# Substitutions in a minibinder against HisH

The target was the imidazole glycerol phosphate synthase subunit HisH from Actinomycetota.

Target sequence: MKVAVMDHSMGNLRSVAKALEAAGASVVVSADPNEISRCEGLCVPGQGIFGRCMTALGKDGLGELVSGWVEAERPYLGICLGMQILFDYGGESEVAGLGLLGGEVTRLEGEVPIPHIGWNEVEADSSSIYYYFDHSFVPRPTNEGVVTGWCEHGERFAASISSGSVTATQFHPEKSGDDGIELLKGWVGG

Starting binder sequence: MTFSDVRNKKEFYKFFNEKNAKIRAAATAEGKTDNEIIQAVQGLLDELAALYVMYLEKAKALAAA

This is the structural model for those sequences.
């Protein structure tokens, strides 16, 4: 699979690109909508502040590119901020997201260390696998039927989702070792 | 726990999370933002990258036995 890693950003694009290559993808890192559109899959990574990410996506039509990609049912992988931007609102000031999935991105709650940093268990239907997290906010899908993995950190939250051609994780497969690469192989091969 | 005691993924995660807790406590006491704390721990993750590779080789050898 030829995969575009969107360069909007906010995050370690080299680590994401290397992890996707290790998973069998041919990777292009780009902010050019024409170059991205010629790829088969789109990965939107990101780390940092939701509002800054949405501002960056507003430049050069990148937000519209993501919305059109998802609406066209093309393979999408969101990592951390790339998951969060799919929802209606997010961050401290309820900044508008892309609104492709119903829900709001809000701060983690509970008497636990926030930000949530380190390896933690993600529970799926038939498995429990550790992945690396480093976030203070989490999306709260209105349709929990899209949630593919749950995590516990002060509260139970949606750690991963699948909806049509969209796959997204709150955790960082690129920072999660062999188990993270196996997850990426599943997306690249599918 | 020290890295020489690490025998599997769960023990590696525990080892990392213990060191992480100290870094984040210090950063929190200094009034650092959430993103600054994340970046401080990212520095630990980068420094431990070689140890993580060694863990994978150690775990692979143990599984083969």
């Amino acid at each position: 699979m030829k995969v575009a890693v969107m360069d909007h950003s906010m995050g370690n694009l080299r680590s994401v690109a290397k992890a996707l290559e290790a998973a069998g993808a041919s990777v292009v890192v780009s902010a050019d909508p024409n170059e991205i559109s010629r790829c088969e899959g789109l990965c939107v990574p990101g780390q940092g502040i939701f509002g800054r990410c949405m501002t960056a996506l507003g430049k050069d039509g990148l937000g519209e590119l993501v919305s059109g990609w998802v609406e066209a049912e093309r393979p999408y992988l969101g990592i951390c901020l790339g998951m969060q931007i799919l929802f209606d609102y997010g961050g401290e000031s309820e900044v508008a997201g892309l609104g492709l999935l119903g829900g709001e991105v809000t701060r983690l709650e509970g008497e636990v260390p926030i930000p949530h940093i380190g390896w933690n268990e993600v529970e799926a239907d038939s498995s429990s696998i550790y992945y690396y997290f480093d976030h203070s906010f989490v999306p709260r899908p209105t349709n929990e039927g899209v949630v593919t993995g749950w995590c516990e950190h002060g509260e139970r939250f949606a750690a991963s989702i699948s909806s049509g051609s969209v796959t997204a994780t709150q955790f960082h497969p690129e920072k999660s070792g062999d188990d993270g690469i196996e997850l990426l192989k599943g997306w690249v091969g599918g | 726990m020290t890295f020489s005691d690490v025998r599997n993924k769960k023990e590696f995660y525990k080892f990392f999370n213990e060191k992480n807790a100290k870094i984040r406590a210090a950063a929190t006491a200094e009034g650092k933002t959430d993103n600054e704390i994340i970046q401080a721990v990212q520095g630990l993750l980068d420094e431990l990258a070689a140890l993580y590779v060694m863990y994978l080789e150690k775990a692979k050898a143990l599984a083969a036995a």

All structures and binding changes here were computed by a predictive model, not measured.

## K10G/Y13V/D34L/Y52D

The mutant K10G/Y13V/D34L/Y52D ranked far worse than the template (the best design so far, here the starting binder). In the template, binder Asp34 formed a salt bridge with target Arg107, Tyr13 lay against target Trp119 and Tyr130, and Tyr52 hydrogen-bonded to the target backbone at Gly177. Binder Lys10 only grazed the target. The mutant could not be placed reliably, and no single substitution can be blamed.

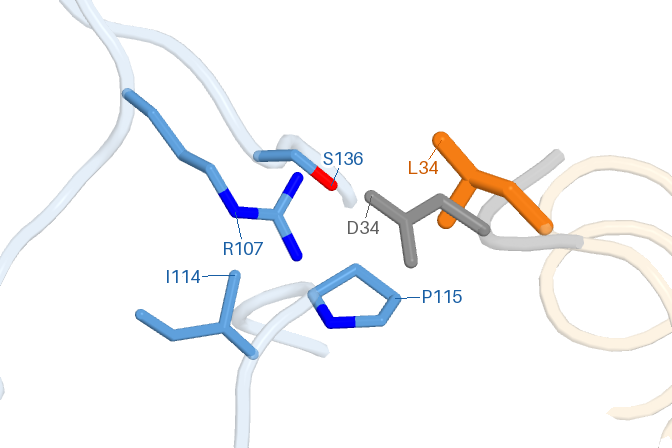
D34L overlaid on the template's pose near target Arg107, Pro115 and Ser136, with the old side chain gray, the new one orange and target residues blue. Throughout, dashed lines are the polar contacts of just the one model drawn; the text follows the consensus of the predictions, so the two can differ.

## D34R

D34R underperformed in silico. The binder lost its salt bridge to target Arg107, its hydrogen bond to Ser136 and its packing against Pro115, and it shifted on the target. The new arginine found no lasting partner, plausibly because the like charge of Arg107 repelled it.

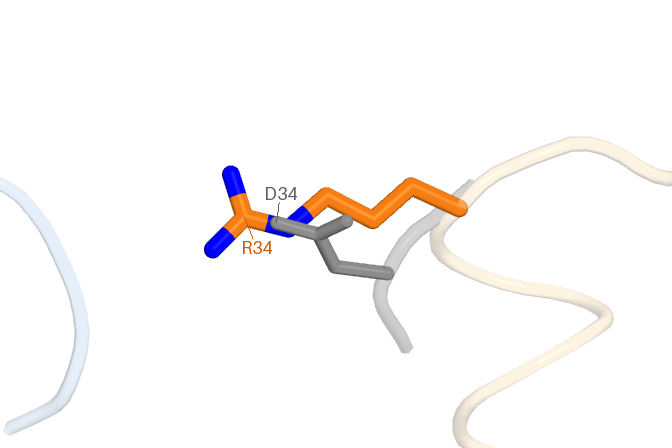
D34R, with the template overlaid on the new pose and no target residue near enough to draw.

## D34Q/Q42L

D34Q/Q42L was expected to be a far weaker binder. Glutamine removed the charge facing target Arg107, while leucine could not make the hydrogen bond from binder Gln42 to target Lys175. Either loss might have mattered, but no dependable pose emerged.

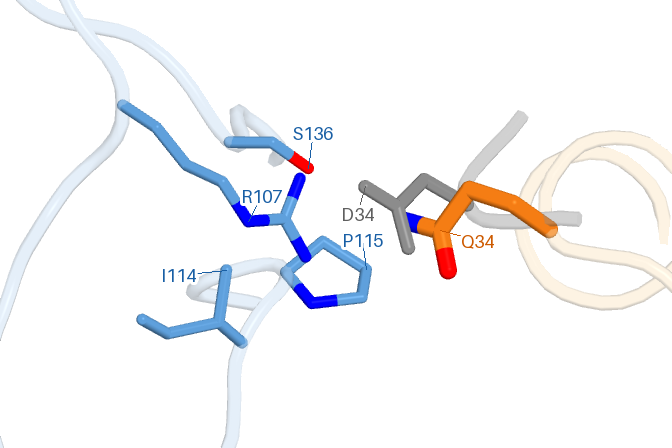
D34Q overlaid on the template's pose beside target Arg107, Pro115 and Ser136.

## Y13F/V41L/Q42W/Y52H

Y13F/V41L/Q42W/Y52H was predicted to be deleterious. Binder Phe13 and Leu41 kept their predecessors' partners, and Trp42 reached target Gln47, Asp134 and Lys175. However, binder His52 let go of target Gly177, and binder Phe12, Asn20 and Ile37 each lost a contact. New contacts at one position evidently did not guarantee a better interface overall.

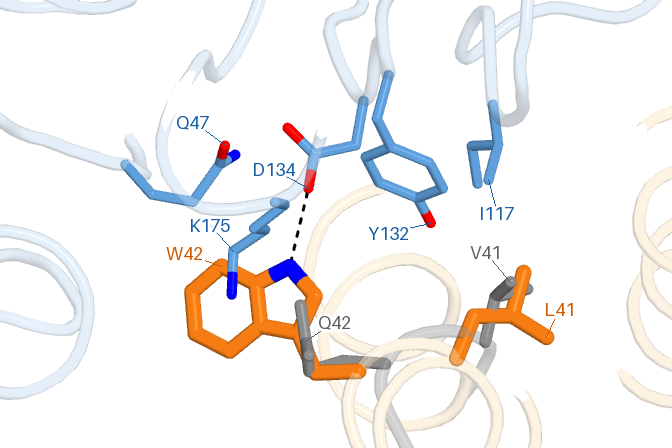
Q42W and V41L among target Gln47, Ile117, Asp134 and Lys175.

## K9L/I37V

K9L/I37V ranked worse. Binder Val37 still rested on target Pro115, whereas Leu9 could not replace the salt bridge from Lys9 to target Asp179. The lost charge pair seemed the likelier cause, although neither substitution was tested alone.

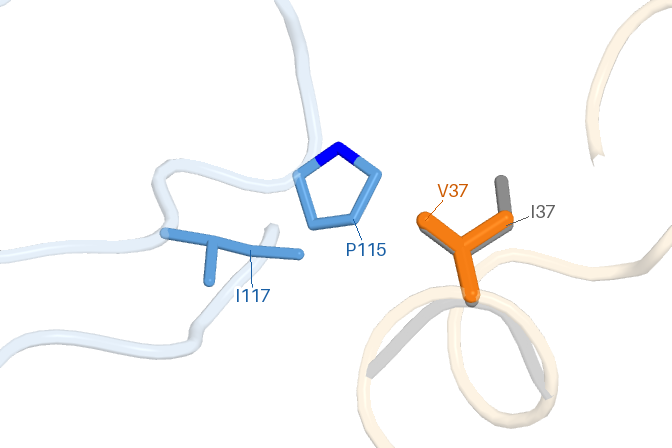
I37V beside target Pro115 and Ile117.

## L45D

L45D outperformed the template in silico and replaced it. On the binder's second helix, Leu45 had lain against target Tyr132 and Lys175. Aspartate formed a salt bridge with that lysine, probably a better match for a charged neighbour. Binder Gln42 gave up its hydrogen bond to Lys175, while binder Asn17 settled against target Gly118 and Trp119.

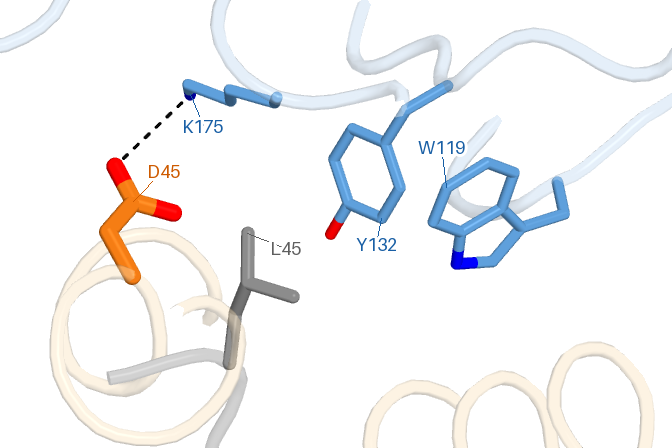
L45D with target Trp119, Tyr132 and Lys175.

## N17M

N17M was expected to reduce affinity sharply. Asn17, on the binder's first helix, had fitted against target Gly118 and Trp119 and hydrogen-bonded to the latter's backbone. Methionine only brushed target Ile117. This stretch of target backbone apparently favored a short polar partner over a longer nonpolar one.

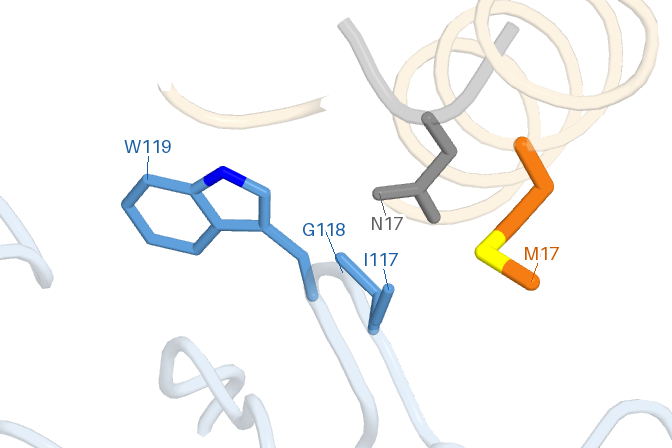
N17M near target Ile117, Gly118 and Trp119.

## N20V

One helical turn along, N20V ranked better and was carried forward. Valine gave up the asparagine's hydrogen bond to target Tyr132 but stayed against target Ile117, whose hydrocarbon side chain may have preferred a nonpolar neighbour. Among other adjustments, binder Ile38 regained contact with Ile117.

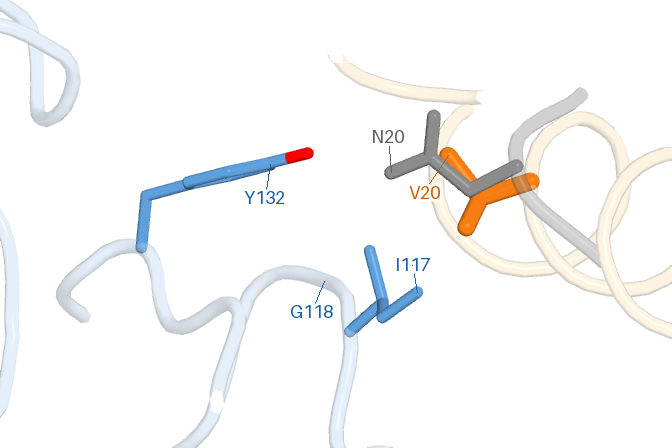
N20V beside target Ile117, Gly118 and Tyr132.

## Y13M

Y13M was predicted to be strongly deleterious. Methionine touched target Trp119 and Tyr130 just as tyrosine had, so the contacts alone did not explain the drop. A flat, rigid ring may have fitted these aromatic residues better than a flexible chain.

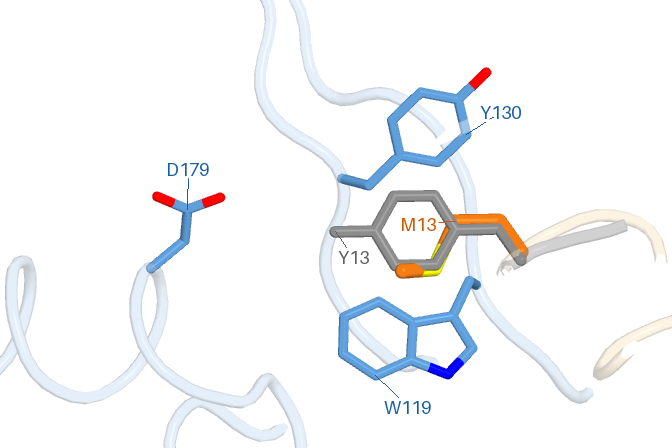
Y13M with target Trp119, Tyr130 and Asp179.

## F16M/L56K

F16M/L56K was expected to enhance affinity and became the template. Binder Leu56 had hardly reached target Asp178, but lysine lay against it and formed a salt bridge. Binder Met16 kept the contact with target Trp119 and lost that with Tyr132. The charge pair was a plausible source of the gain, though its share was not isolated.

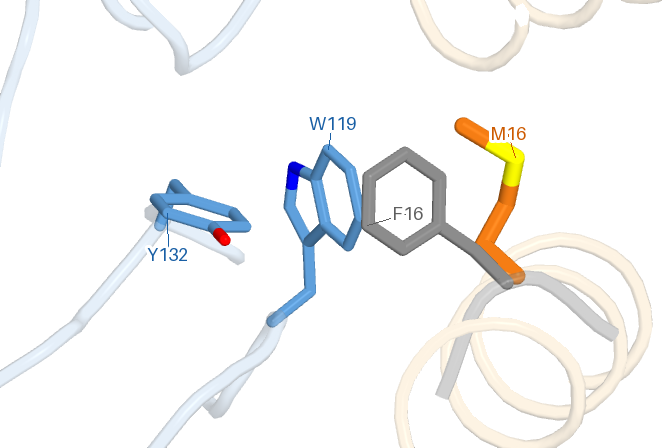
F16M beside target Trp119 and Tyr132.

## A65Q

A65Q was predicted to be neutral and was not kept. Neither side chain at the binder's C-terminus made a persistent contact with the target.

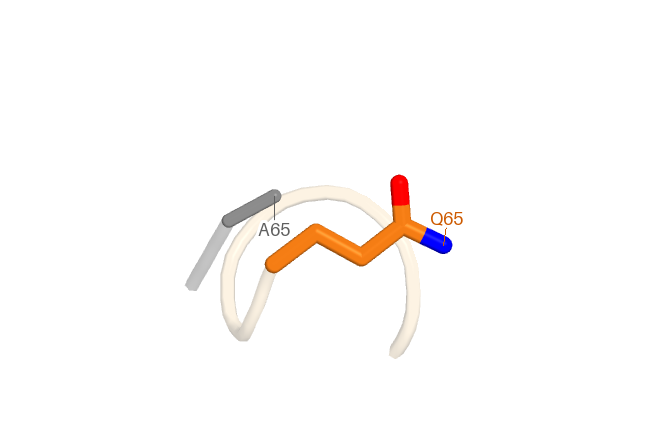
A65Q, with no target residue close enough to draw.

## V20L/R24F/Y52R/K56N

V20L/R24F/Y52R/K56N underperformed in silico. Binder Leu20 added contact with target Trp119, but Phe24 lacked arginine's hydrogen bonds to the target backbone at Ile114 and Pro115. Binder Arg52 bonded to the backbone of target Lys175 instead of Asp178, and Asn56 lost the salt bridge to Asp178. This fitted a useful role for binder Lys56 without proving it.

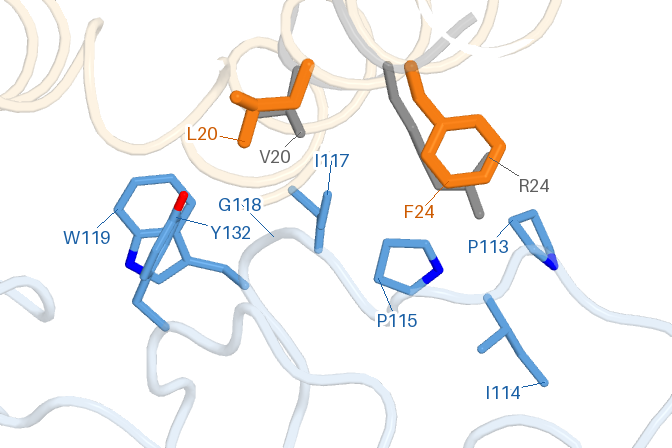
R24F and V20L near target Pro113, Pro115, Ile117 and Trp119.

## R24W/Y52E

R24W/Y52E ranked about level with the template, which stayed in place. Binder Trp24 spread over target Pro113, Ile114, Pro115 and Ile117, keeping a hydrogen bond to the Pro115 backbone. Binder Glu52 merely skimmed the surface, losing tyrosine's bond to the backbone of target Asp178.

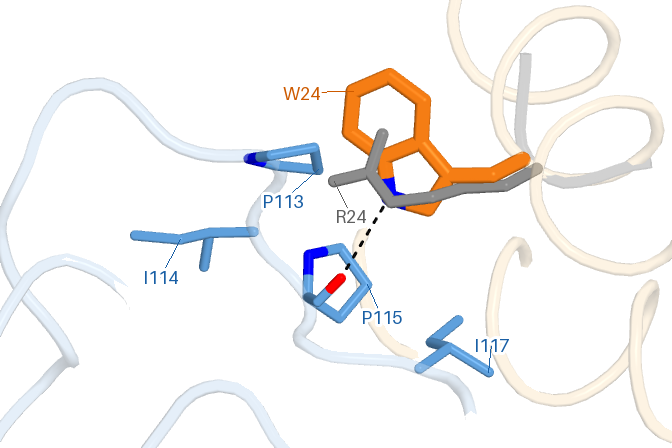
R24W in the double mutant, with target Pro113, Ile114, Pro115 and Ile117.

## R24W

Alone, R24W was also predicted to be neutral and was set aside. Tryptophan covered the target loop from Pro113 to Pro115, perhaps offsetting the lost hydrogen bond to the Ile114 backbone. Comparison with the previous mutant suggested that Y52E had cost little in that background.

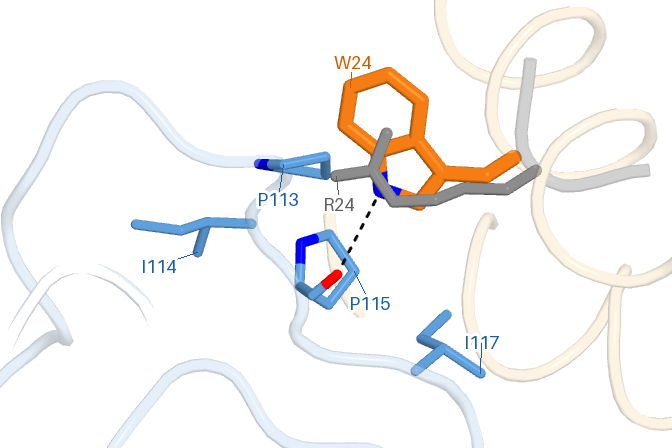
R24W alone, with target Pro113, Ile114, Pro115 and Ile117.

## R24F/I38M/D45W/L48Y

R24F/I38M/D45W/L48Y left the ranking essentially unchanged and was not adopted. Binder Phe24 traded backbone hydrogen bonds for wider packing, and Trp45 leaned on target Lys175 without a salt bridge. Meanwhile, binder Met38 reached target His135, and Tyr48 bonded to the target backbone at Gly177. Gains and losses may have cancelled.

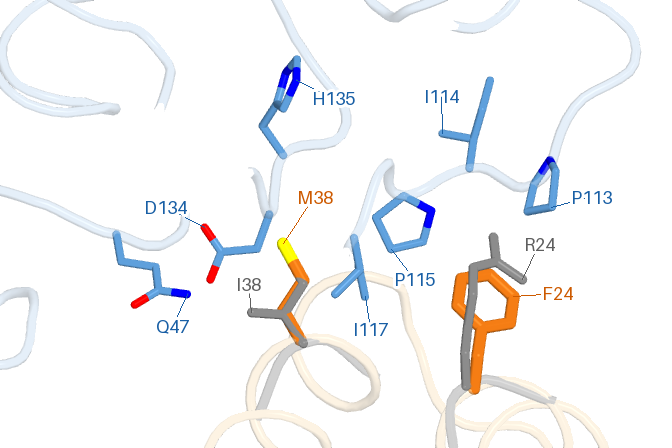
I38M and R24F among target Pro115, Ile117, Asp134 and His135.

## R24M/L44H/L48F/A59M

R24M/L44H/L48F/A59M was expected to be a stronger binder, and all four substitutions entered the template. Binder Met24 exchanged arginine's backbone hydrogen bonds for nonpolar contact with target Pro115 and Ile117, while Phe48 set a ring against target Trp119, where leucine had been. Binder positions 44 and 59 had no stable target contact before or after. Better hydrophobic packing was a reasonable explanation, but the credit belonged to the group.

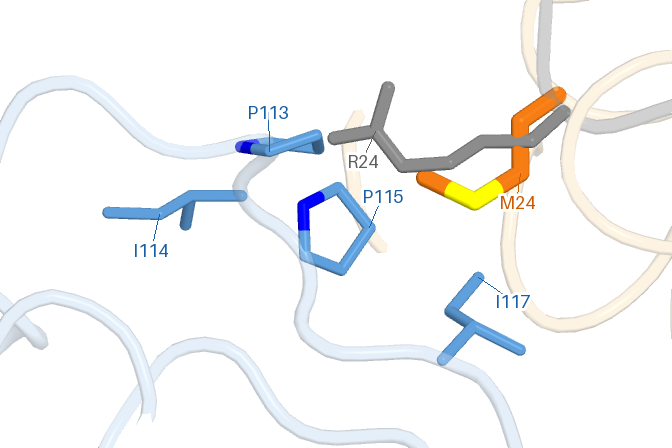
R24M near target Pro113, Ile114, Pro115 and Ile117.

## N35V

N35V performed much like the template in silico and was dropped. Binder Asn35 had only glancing contact with target Gly48, Ile49 and Glu92, and valine just grazed Ile49, so little seemed to depend on this position.

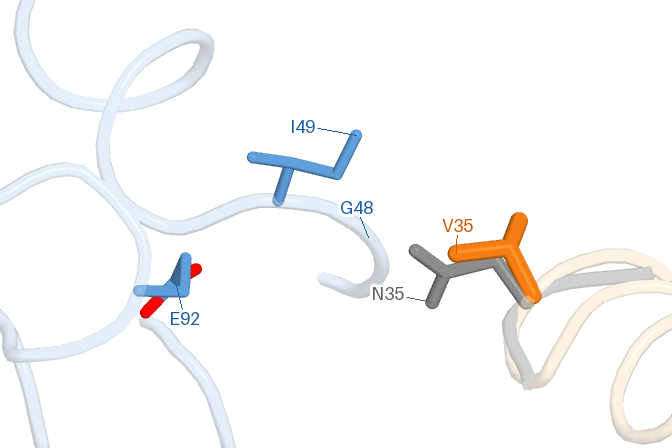
N35V near target Gly48, Ile49 and Glu92.

## D34E

D34E was expected to leave affinity about the same, and the template kept aspartate. Glutamate preserved the salt bridge to target Arg107, the hydrogen bond to Ser136 and the contact with Pro115. Together with the earlier substitutions here, this suggested that negative charge mattered more than exact length.

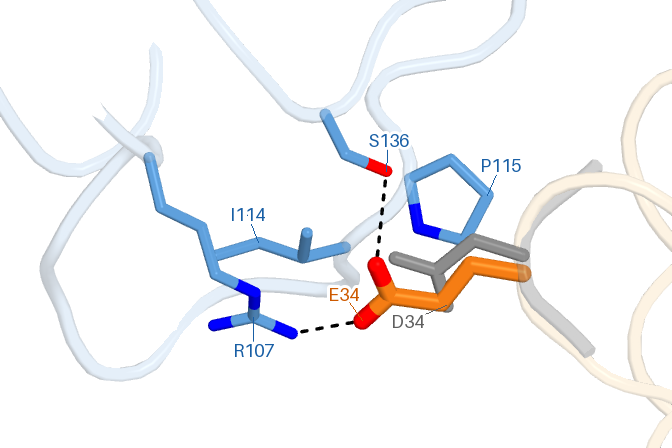
D34E beside target Arg107, Pro115 and Ser136.

## F16M/N20V/R24M/L44H/L45D/L48F/L56K/A59M

The best design carried these eight substitutions. It ranked far better than the starting binder, and its interface was predicted with confidence.

Final binder sequence: MTFSDVRNKKEFYKFMNEKVAKIMAAATAEGKTDNEIIQAVQGHDDEFAALYVMYKEKMKALAAA

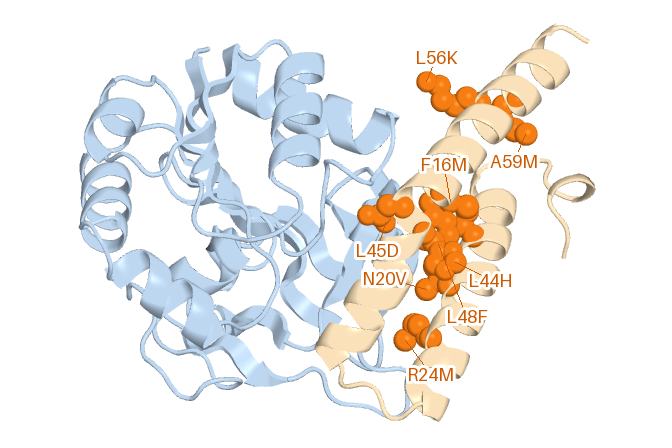
The final complex, with the target pale blue, the binder pale orange and side chains that differ from the start as orange spheres.

The predictions favored a binder that covered the target's nonpolar side chains and paired with its charges. Binder Val20, Met24, Ile37, Ile38 and Val41 covered the patch formed by target Pro115 and Ile117. Binder Tyr13, Met16 and Phe48 gathered around target Trp119, with tyrosine strongly preferred to methionine at 13. The favored charges were acids at binder positions 34 and 45, facing target Arg107 and Lys175, and lysines at 9 and 56, facing target Asp179 and Asp178, though the lysines were tested only in combinations. Binder Asn17 supplied a hydrogen bond to the target backbone at Trp119, and binder Gln42 and Tyr52 added further polar contacts.

The predictions argued against removing or reversing the charge at binder position 34, and against methionine at 13 or 17. Binder positions 24, 35 and 65 were more forgiving of the substitutions tried.